How does a small protein grip a surface of aromatic rings and aliphatic side chains, broken by charges and exposed backbone? That was the problem posed by this site on a Bro-N domain-containing protein from Ktedonobacter sp., approached with a 76-residue minibinder. Every structure and binding verdict here came from computation rather than experiment.

The target sequence: MTNEPEQLHTSPFDATRQTTTEGGEYWSARDLAKLLSYSTWQKFQKVILQAQKACEQSGQAVADHFNHQVKMVPIGSGAQRNREDYQLSRYACYLLVQSKTYFTHFISS

The starting binder: DNNNDEEDEKLIELAEQLIKNFKLIVIINGSSKEIEKAYKETRKKLEKIMKSKSPKVVKKAKEVYKELEEVYKEVQ

A model of the two together, with the target as the first chain:
């Protein structure tokens, strides 16, 4: 039995899912920000922070679900900068869906 | 007028958040039943936003509604 561990990507949504050698699933927060069309990284970081708070409240260890990463990325002319990212568990991704304060307020009125 | 622009921006952001939430549900779920439930809920919320009197809010909500239909079609 050979796994195709890297991916059989049938849609753009499936293509963002990555697996560890041990079979764990994760998503890059930077990949999700692009797929979800966030206009800035900072806007998506706010959503990540809200999800981290929900993770703590559920009694789950934040670091297990939001694995912080720092990459050196080229910015042109051979220059590089630090760019943070997160490897997000499936549970972390679920938590990103919740807690839209504007939405709850709008629906209630 | 400034209050109208601020409210419009909040409703536009809400519409954009709705499609983002739906895409996340698609990404994380393997169950077509959960995706269908999320689709119906998202559609209803966009329809409420489309009742706005602001033309630019309605335009954005219609754009998002079209994207919702396209994403849902892709995962059926």
């Amino acid at each position: 039995m050979t796994n195709e561990p890297e991916q059989l990507h049938t849609s753009p949504f499936d293509a963002t899912r990555q697996t560890t050698t041990e079979g764990g699933e994760y998503w890059s927060a930077r990949d999700l920000a692009k797929l979800l069309s966030y206009s800035t990284w900072q806007k998506f970081q706010k959503v990540i922070l809200q999800a981290q708070k929900a993770c703590e409240q559920s009694g789950q260890a934040v670091a297990d679900h939001f694995n912080h990463q720092v990459k050196m990325v080229p910015i042109g002319s051979g220059a590089q900068r630090n760019r943070e990212d997160y490897q997000l568990s499936r549970y972390a991704c679920y938590l990103l869906v919740q807690s839209k304060t504007y939405f709850t307020h709008f629906i209630s009125s | 007028d400034n209050n109208n622009d601020e409210e419009d921006e909040k409703l536009i952001e809400l519409a954009e958040q709705l499609i983002k939430n739906f895409k996340l549900i698609v990404i994380i779920n393997g169950s077509s039943k959960e995706i269908e439930k999320a689709y119906k809920e998202t559609r209803k919320k966009l329809e409420k936003i489309m009742k706005s009197k602001s033309p630019k809010v309605v335009k954005k909500a219609k754009e998002v509604y079209k994207e919702l239909e396209e994403v849902y079609k892709e995962v059926q």

The binder's first helix ran across the site, with L11, L14 and L18 facing target F103 and F106, and L24, I27 and I28 meeting a hydrophobic patch that included target F13, L36 and Y94. Each candidate carried replacements in the binder and was compared with the parent sequence, the best design up to that point.

## Candidate 1: G30Q

The change was G30Q, and the predicted hold on the target was much looser. G30, in the loop after the first helix, had made no lasting contact, yet the variant could not be placed reliably. Glycine may have eased the turn in this parent, but the contacts offered no explanation.

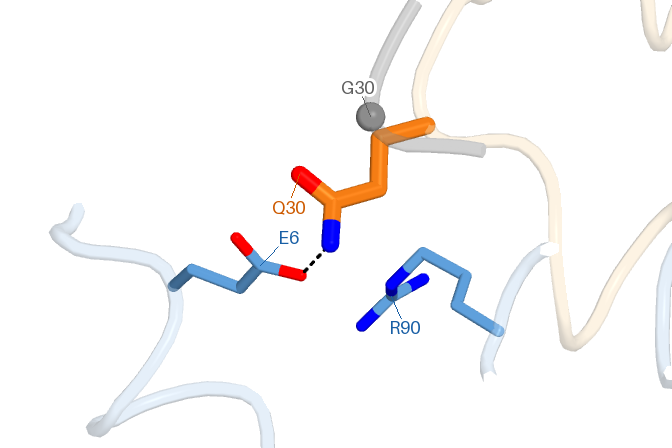
G30Q near target E6 and R90, with the old side chain gray, the new one orange and target residues blue. Throughout, dashed lines are the polar contacts of just the one model drawn; the discussion ignores those that don't recur across predictions.

## Candidate 2: N29W

For N29W, predicted affinity was severely compromised. This loop asparagine had only grazed target R90, and with tryptophan no dependable binding mode emerged. Perhaps the large ring did not suit the turn.

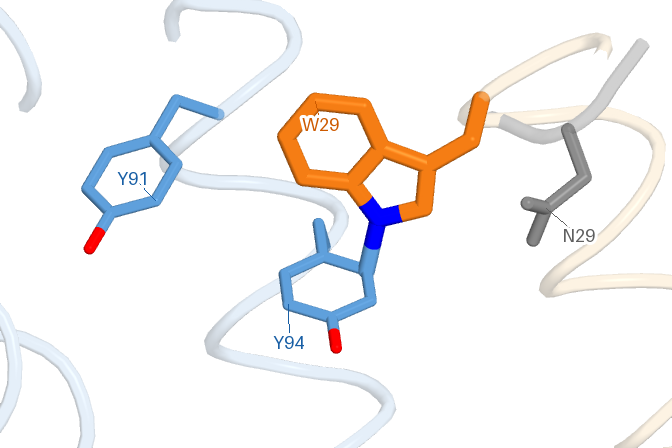
N29W with target Y91 and Y94.

## Candidate 3: Q17M and K20R

With Q17M and K20R, both in the first helix, predicted affinity rose above the parent's. Q17 had hydrogen-bonded to target Y38; methionine instead lay against target Q98, K100 and F103. R20 kept the lysine's contacts with target L36 and Y38, including the bond to the L36 backbone, and also bonded to the backbone of target S37.

Methionine offers a flexible nonpolar surface, and arginine can reach neighbouring carbonyls together. Either could have helped, and both were carried forward.

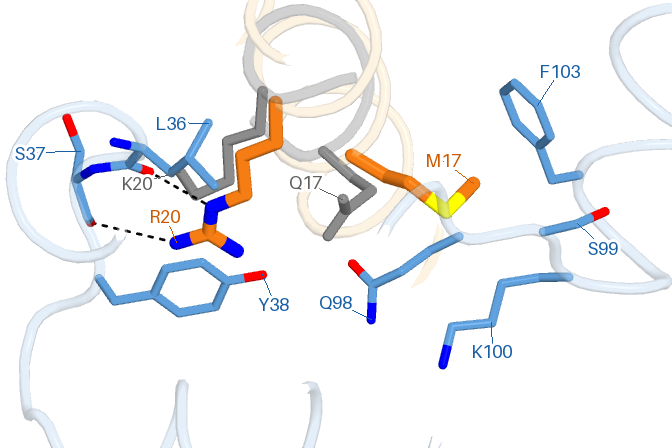
Q17M and K20R with target L36, S37, Y38, Q98, K100 and F103.

## Candidate 4: L14F

Replacement L14F left the modelled hold neither tighter nor looser. In the first helix, leucine had touched target Y102 and F103; phenylalanine met F103 and I107, while binder K10 gained contact with F103. This looked like an even trade, and the parent stayed.

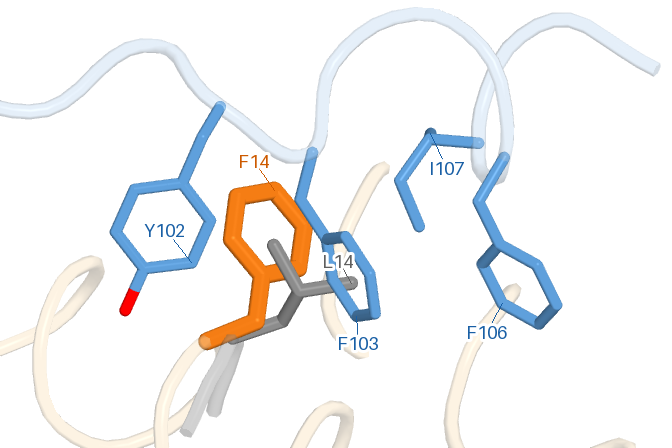
L14F among target Y102, F103, F106 and I107.

## Candidate 5: K23Y, I28A and N29D

For K23Y, I28A and N29D together, expected affinity was badly compromised, with no trustworthy complex. K23 had rested against target F13 and L36 and bonded to the L35 backbone. I28 had covered target R90, C93 and Y94, with N29 just brushing R90. Losing the lysine's amine or the isoleucine's bulk could have mattered, though no single replacement could be blamed.

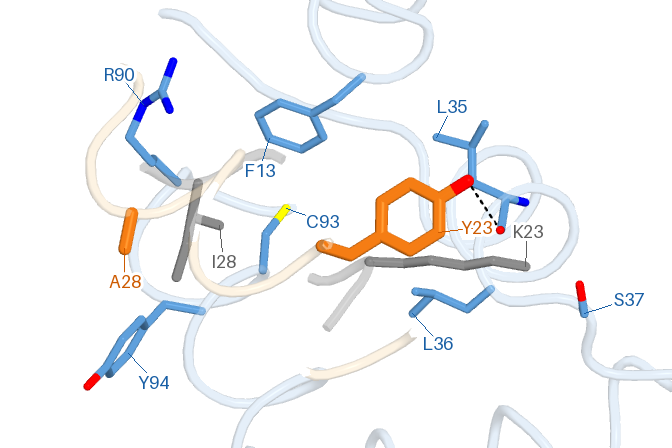
K23Y and I28A with target F13, L35, L36, R90, C93 and Y94.

## Candidate 6: E7R and S32K

The variant with E7R and S32K matched the parent in predicted affinity. Neither position, in the first and second helices respectively, engaged the target steadily before or after. The added positive charge apparently found no partner and was not kept.

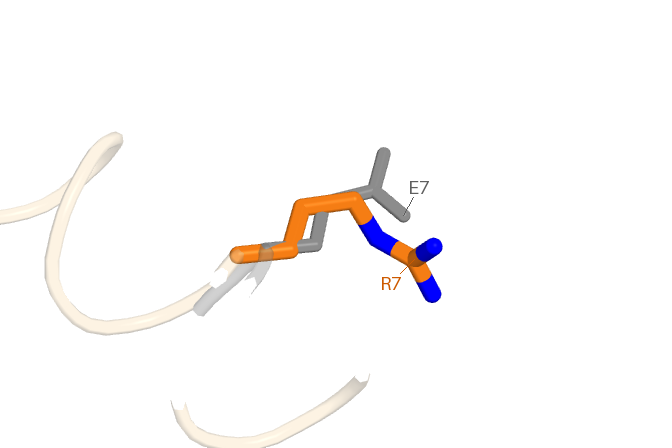
E7R, with no target residue near enough to draw.

## Candidate 7: K10R, L14F and I49A

The changes were K10R, L14F and I49A, and the computed hold was about the same. Arginine lost K10's faint touch on target Y102, and position 14 shifted from target Y102 and F103 to F106. In the second helix, alanine gave up I49's contact with F106. The new ring may have compensated there, but the parent stayed.

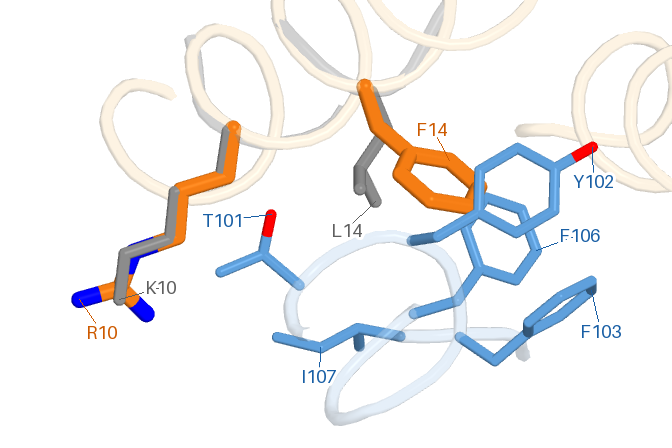
L14F and K10R with target Y102, F103, F106 and I107.

## Candidate 8: E7R

For E7R alone, predicted affinity was essentially unaltered. Glutamate had no steady partner, and arginine merely skimmed target S109, seemingly too little to matter.

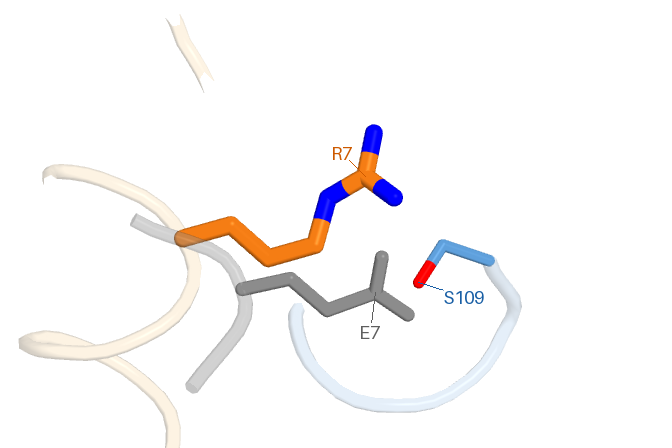
E7R beside target S109.

## Candidate 9: L11N and I27T

With L11N and I27T, modelled affinity fell far below the parent's, and the binder found no reliable placement. L11 had leaned on target F106, while I27 had nestled among target F13, W27 and L35. Both replacements put polar groups against nonpolar surfaces, a plausible cost at either end of the first helix.

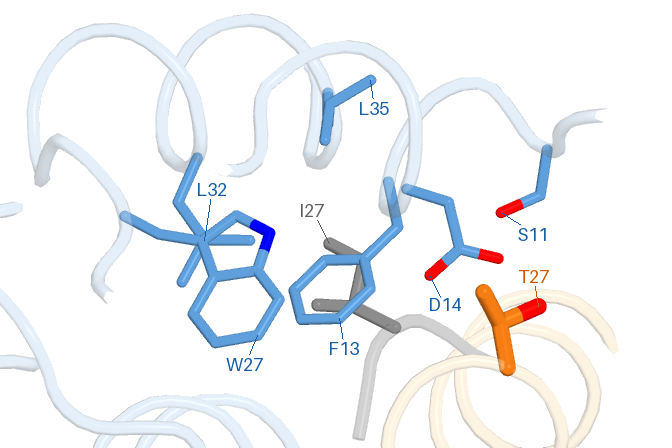
I27T with target F13, W27, L32 and L35.

## Candidate 10: V26L and V75E

Replacements V26L and V75E made the predicted hold neither tighter nor looser. Leucine retained the valine's contact with target F13. In the third helix, where V75 had been unengaged, glutamate hydrogen-bonded to target S11 and touched F13, but sat near target D14. Repulsion between the acids may have cancelled the gain. Neither replacement was kept.

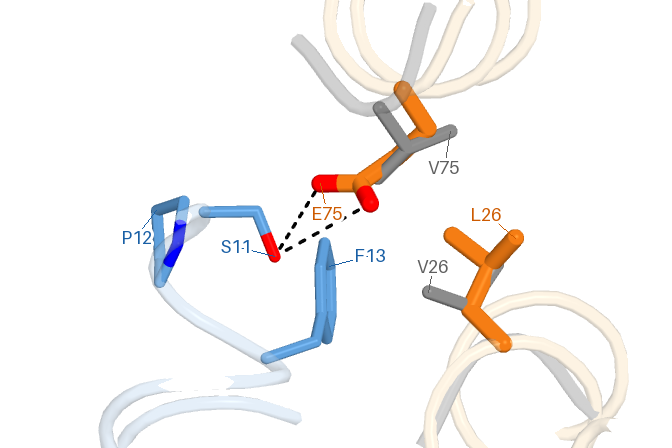
V75E and V26L with target S11, P12 and F13.

## Candidate 11: L14F, G30Q and K45D

For L14F, G30Q and K45D, predicted affinity was improved. Position 14 moved from target Y102 and F103 to K100, F103 and I107, and Q30 now grazed target R17 and R90. In the second helix, K45 had touched target I107; aspartate instead formed a salt bridge with target K100. Binder K10, E13 and L18 also gained contacts, with target F106, F103 and K100 respectively.

The salt bridge was an attractive explanation, since L14F alone had been neutral and G30Q alone damaging, but K45D was never isolated. Why Q30 was now tolerated remained unclear. All three entered the parent sequence.

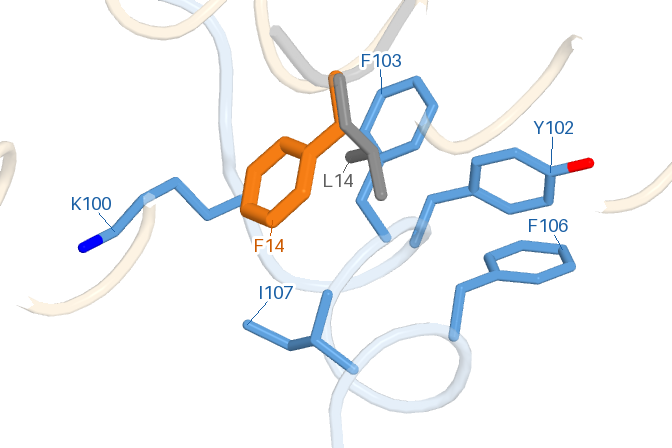
L14F with target K100, Y102, F103, F106 and I107.

## Candidate 12: L18F

The L18F variant exceeded its parent in computed affinity. This first-helix leucine had touched target K100; phenylalanine kept that contact and reached F103 too. Its neighbours adjusted: binder F14 exchanged target K100 and I107 for Y102 and F106, and binder D45 gained target F103 as binder E13 lost it.

A broad ring plausibly suited both the lysine's hydrocarbon chain and the target's aromatic ring. L18F earned the credit alone and was carried forward.

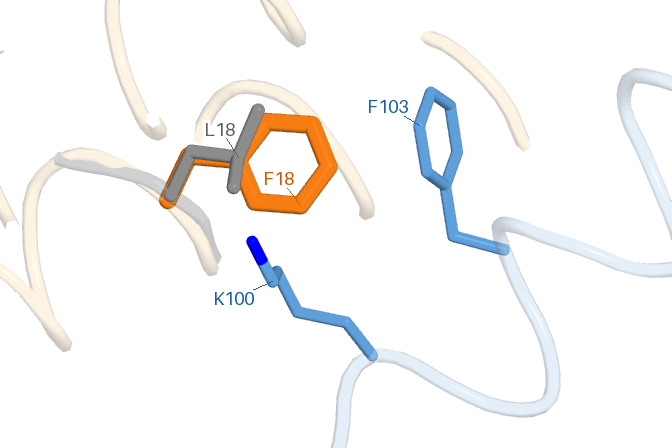
L18F with target K100 and F103.

## Candidate 13: F18M and I49L

The changes were F18M and I49L, and the predicted hold was looser. Methionine lost the ring's contacts with target K100 and F103, while position 49 slid from F103 to I107. Binder F14 swung back to target K100, leaving Y102 and F106, and binder D45 lost F103. This largely undid the previous rearrangement, suggesting that the ring mattered, although I49L may have contributed.

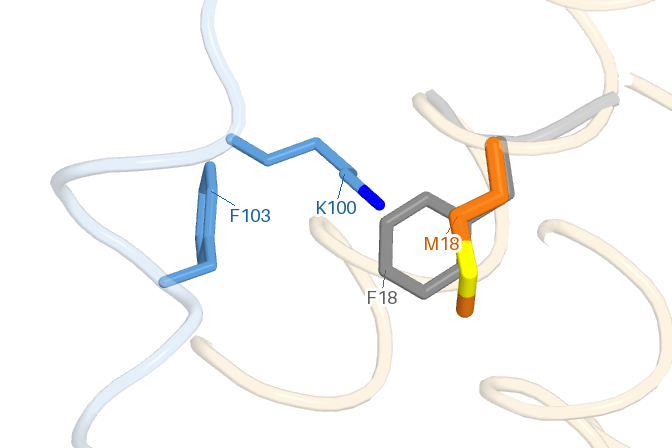
F18M with target K100 and F103.

## Candidate 14: L24F

For L24F, expected affinity was severely compromised, and no credible complex was found. Leucine had sat in the first helix against target L36, L96 and V97. Unlike position 18, this spot probably lacked room for a rigid ring.

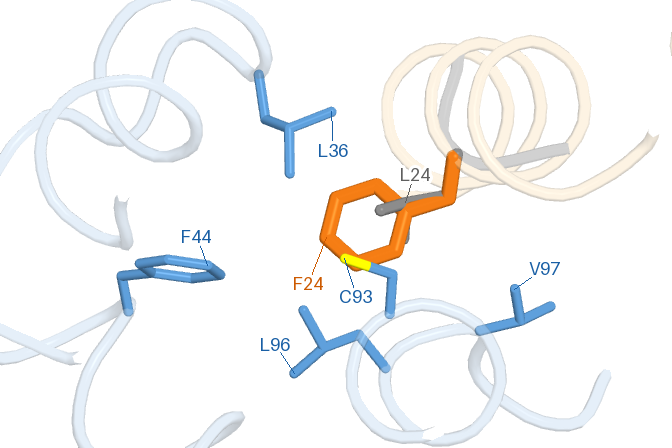
L24F laid onto the parent's pose, with target L36, F44, C93, L96 and V97.

## Candidate 15: S32K, K48I and K62E

With S32K, K48I and K62E, predicted affinity stayed level with the parent's. Position 32 and third-helix position 62 remained out of contact. At position 48, in the second helix, isoleucine kept the lysine's contact with target F103 and added I107. The extra nonpolar contact brought no evident benefit, and the parent stayed.

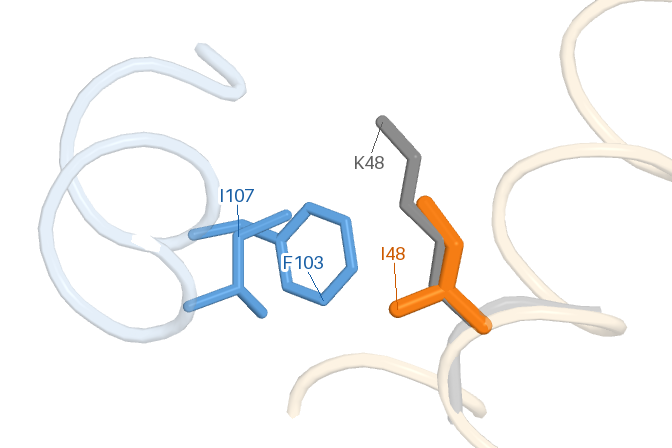
K48I with target F103 and I107.

## Candidate 16: E7R and S32K

Replacements E7R and S32K, applied to the current parent, left the modelled hold about the same. E7 now lay against target F106, and arginine did likewise, presumably through its own hydrocarbon stem. Position 32 still had no partner.

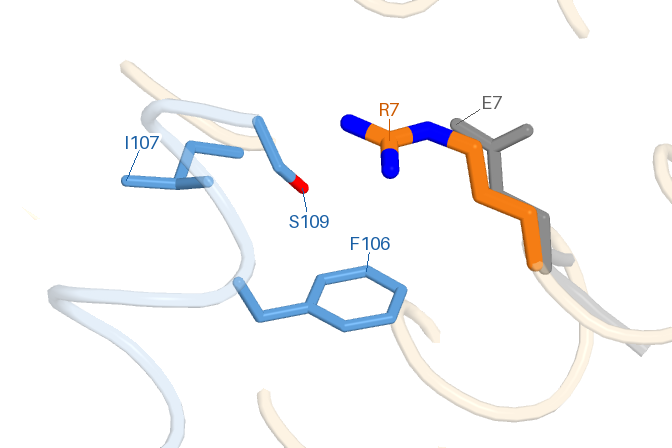
E7R with target F106, I107 and S109.

## Candidate 17: R20E, K48F and I49F

For R20E, K48F and I49F, predicted affinity was drastically compromised, and the binding mode became uncertain. R20 had bonded to the backbone of target L36 and S37, and glutamate cannot donate such bonds to carbonyls. K48 and I49 had both touched target F103, where two more rings might have caused crowding. The result could not separate these possibilities.

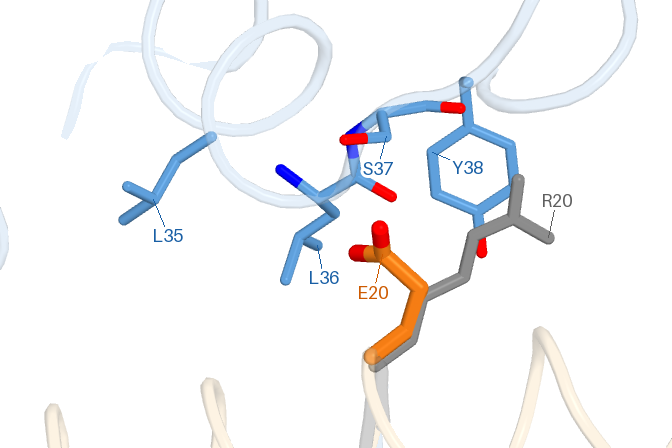
R20E laid onto the parent's pose, with target L35, L36, S37 and Y38.

## Candidate 18: E7R

The E7R variant matched this parent in computed affinity. Both side chains rested against target F106, so the sign of the charge seemed unimportant, and glutamate stayed.

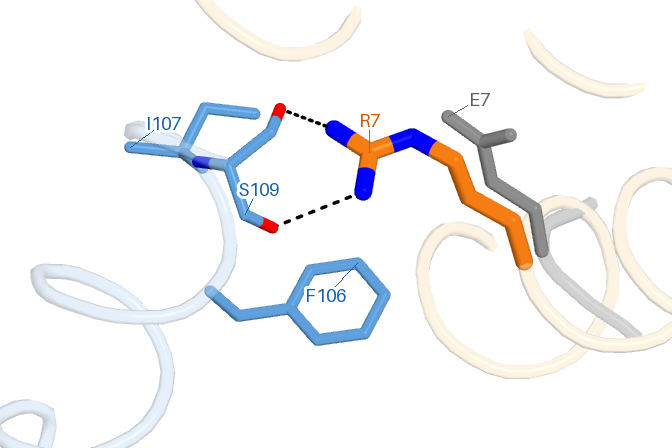
E7R near target F106, I107 and S109.

## Candidate 19: F14I, V26L and E74K

The changes were F14I, V26L and E74K, and the predicted hold was looser. F14 had spanned target Y102, F103 and F106, whereas isoleucine reached only F103. Position 26 kept target F13, and third-helix position 74 went from grazing target S11 and P12 to resting on P12. Lost aromatic contact seemed the likeliest cause, since V26L had appeared harmless earlier, but E74K could not be excluded.

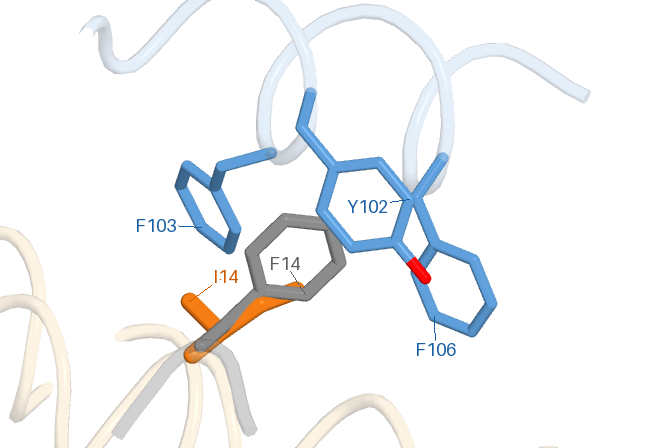
F14I with target Y102, F103 and F106.

## What this target wants

The best design was candidate 12, carrying L14F, Q17M, L18F, K20R, G30Q and K45D. Its interface was modelled with confidence, and its predicted binding was far better than the starting binder's.

Its sequence: DNNNDEEDEKLIEFAEMFIRNFKLIVIINQSSKEIEKAYKETRKDLEKIMKSKSPKVVKKAKEVYKELEEVYKEVQ

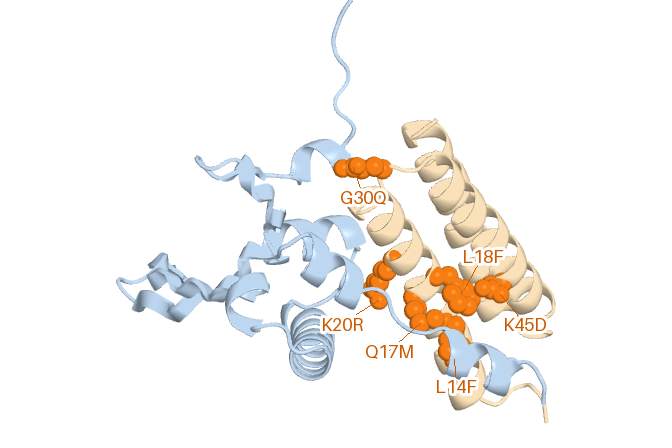
The final complex, target pale blue and binder pale orange, with side chains that differ from the start as orange spheres.

The predictions favored a first helix with nonpolar contacts at both ends. At one end, binder L11, F14, M17 and F18 covered the region of target K100, Y102, F103 and F106. The case for a ring was clearest at position 18, while at 14 it seemed to depend on the neighbours. At the other end, aliphatic L24, I27 and I28 fitted the patch including target F13, W27, L36, Y94 and V97.

Among polar groups, the predictions favored hydrogen-bond donors, binder R20 and K23, facing the backbone of target L35 to S37, and an acid at binder position 45 near target K100, though none was tested alone.

They argued against a ring at binder position 24 or tryptophan at 29, and called for caution with glycine 30. Less directly, they discouraged polar residues at 11 and 27, a shortened side chain at 28, an acid at 20 and paired rings at 48 and 49. Charge changes at peripheral positions 7, 32 and 62 offered no predicted gain.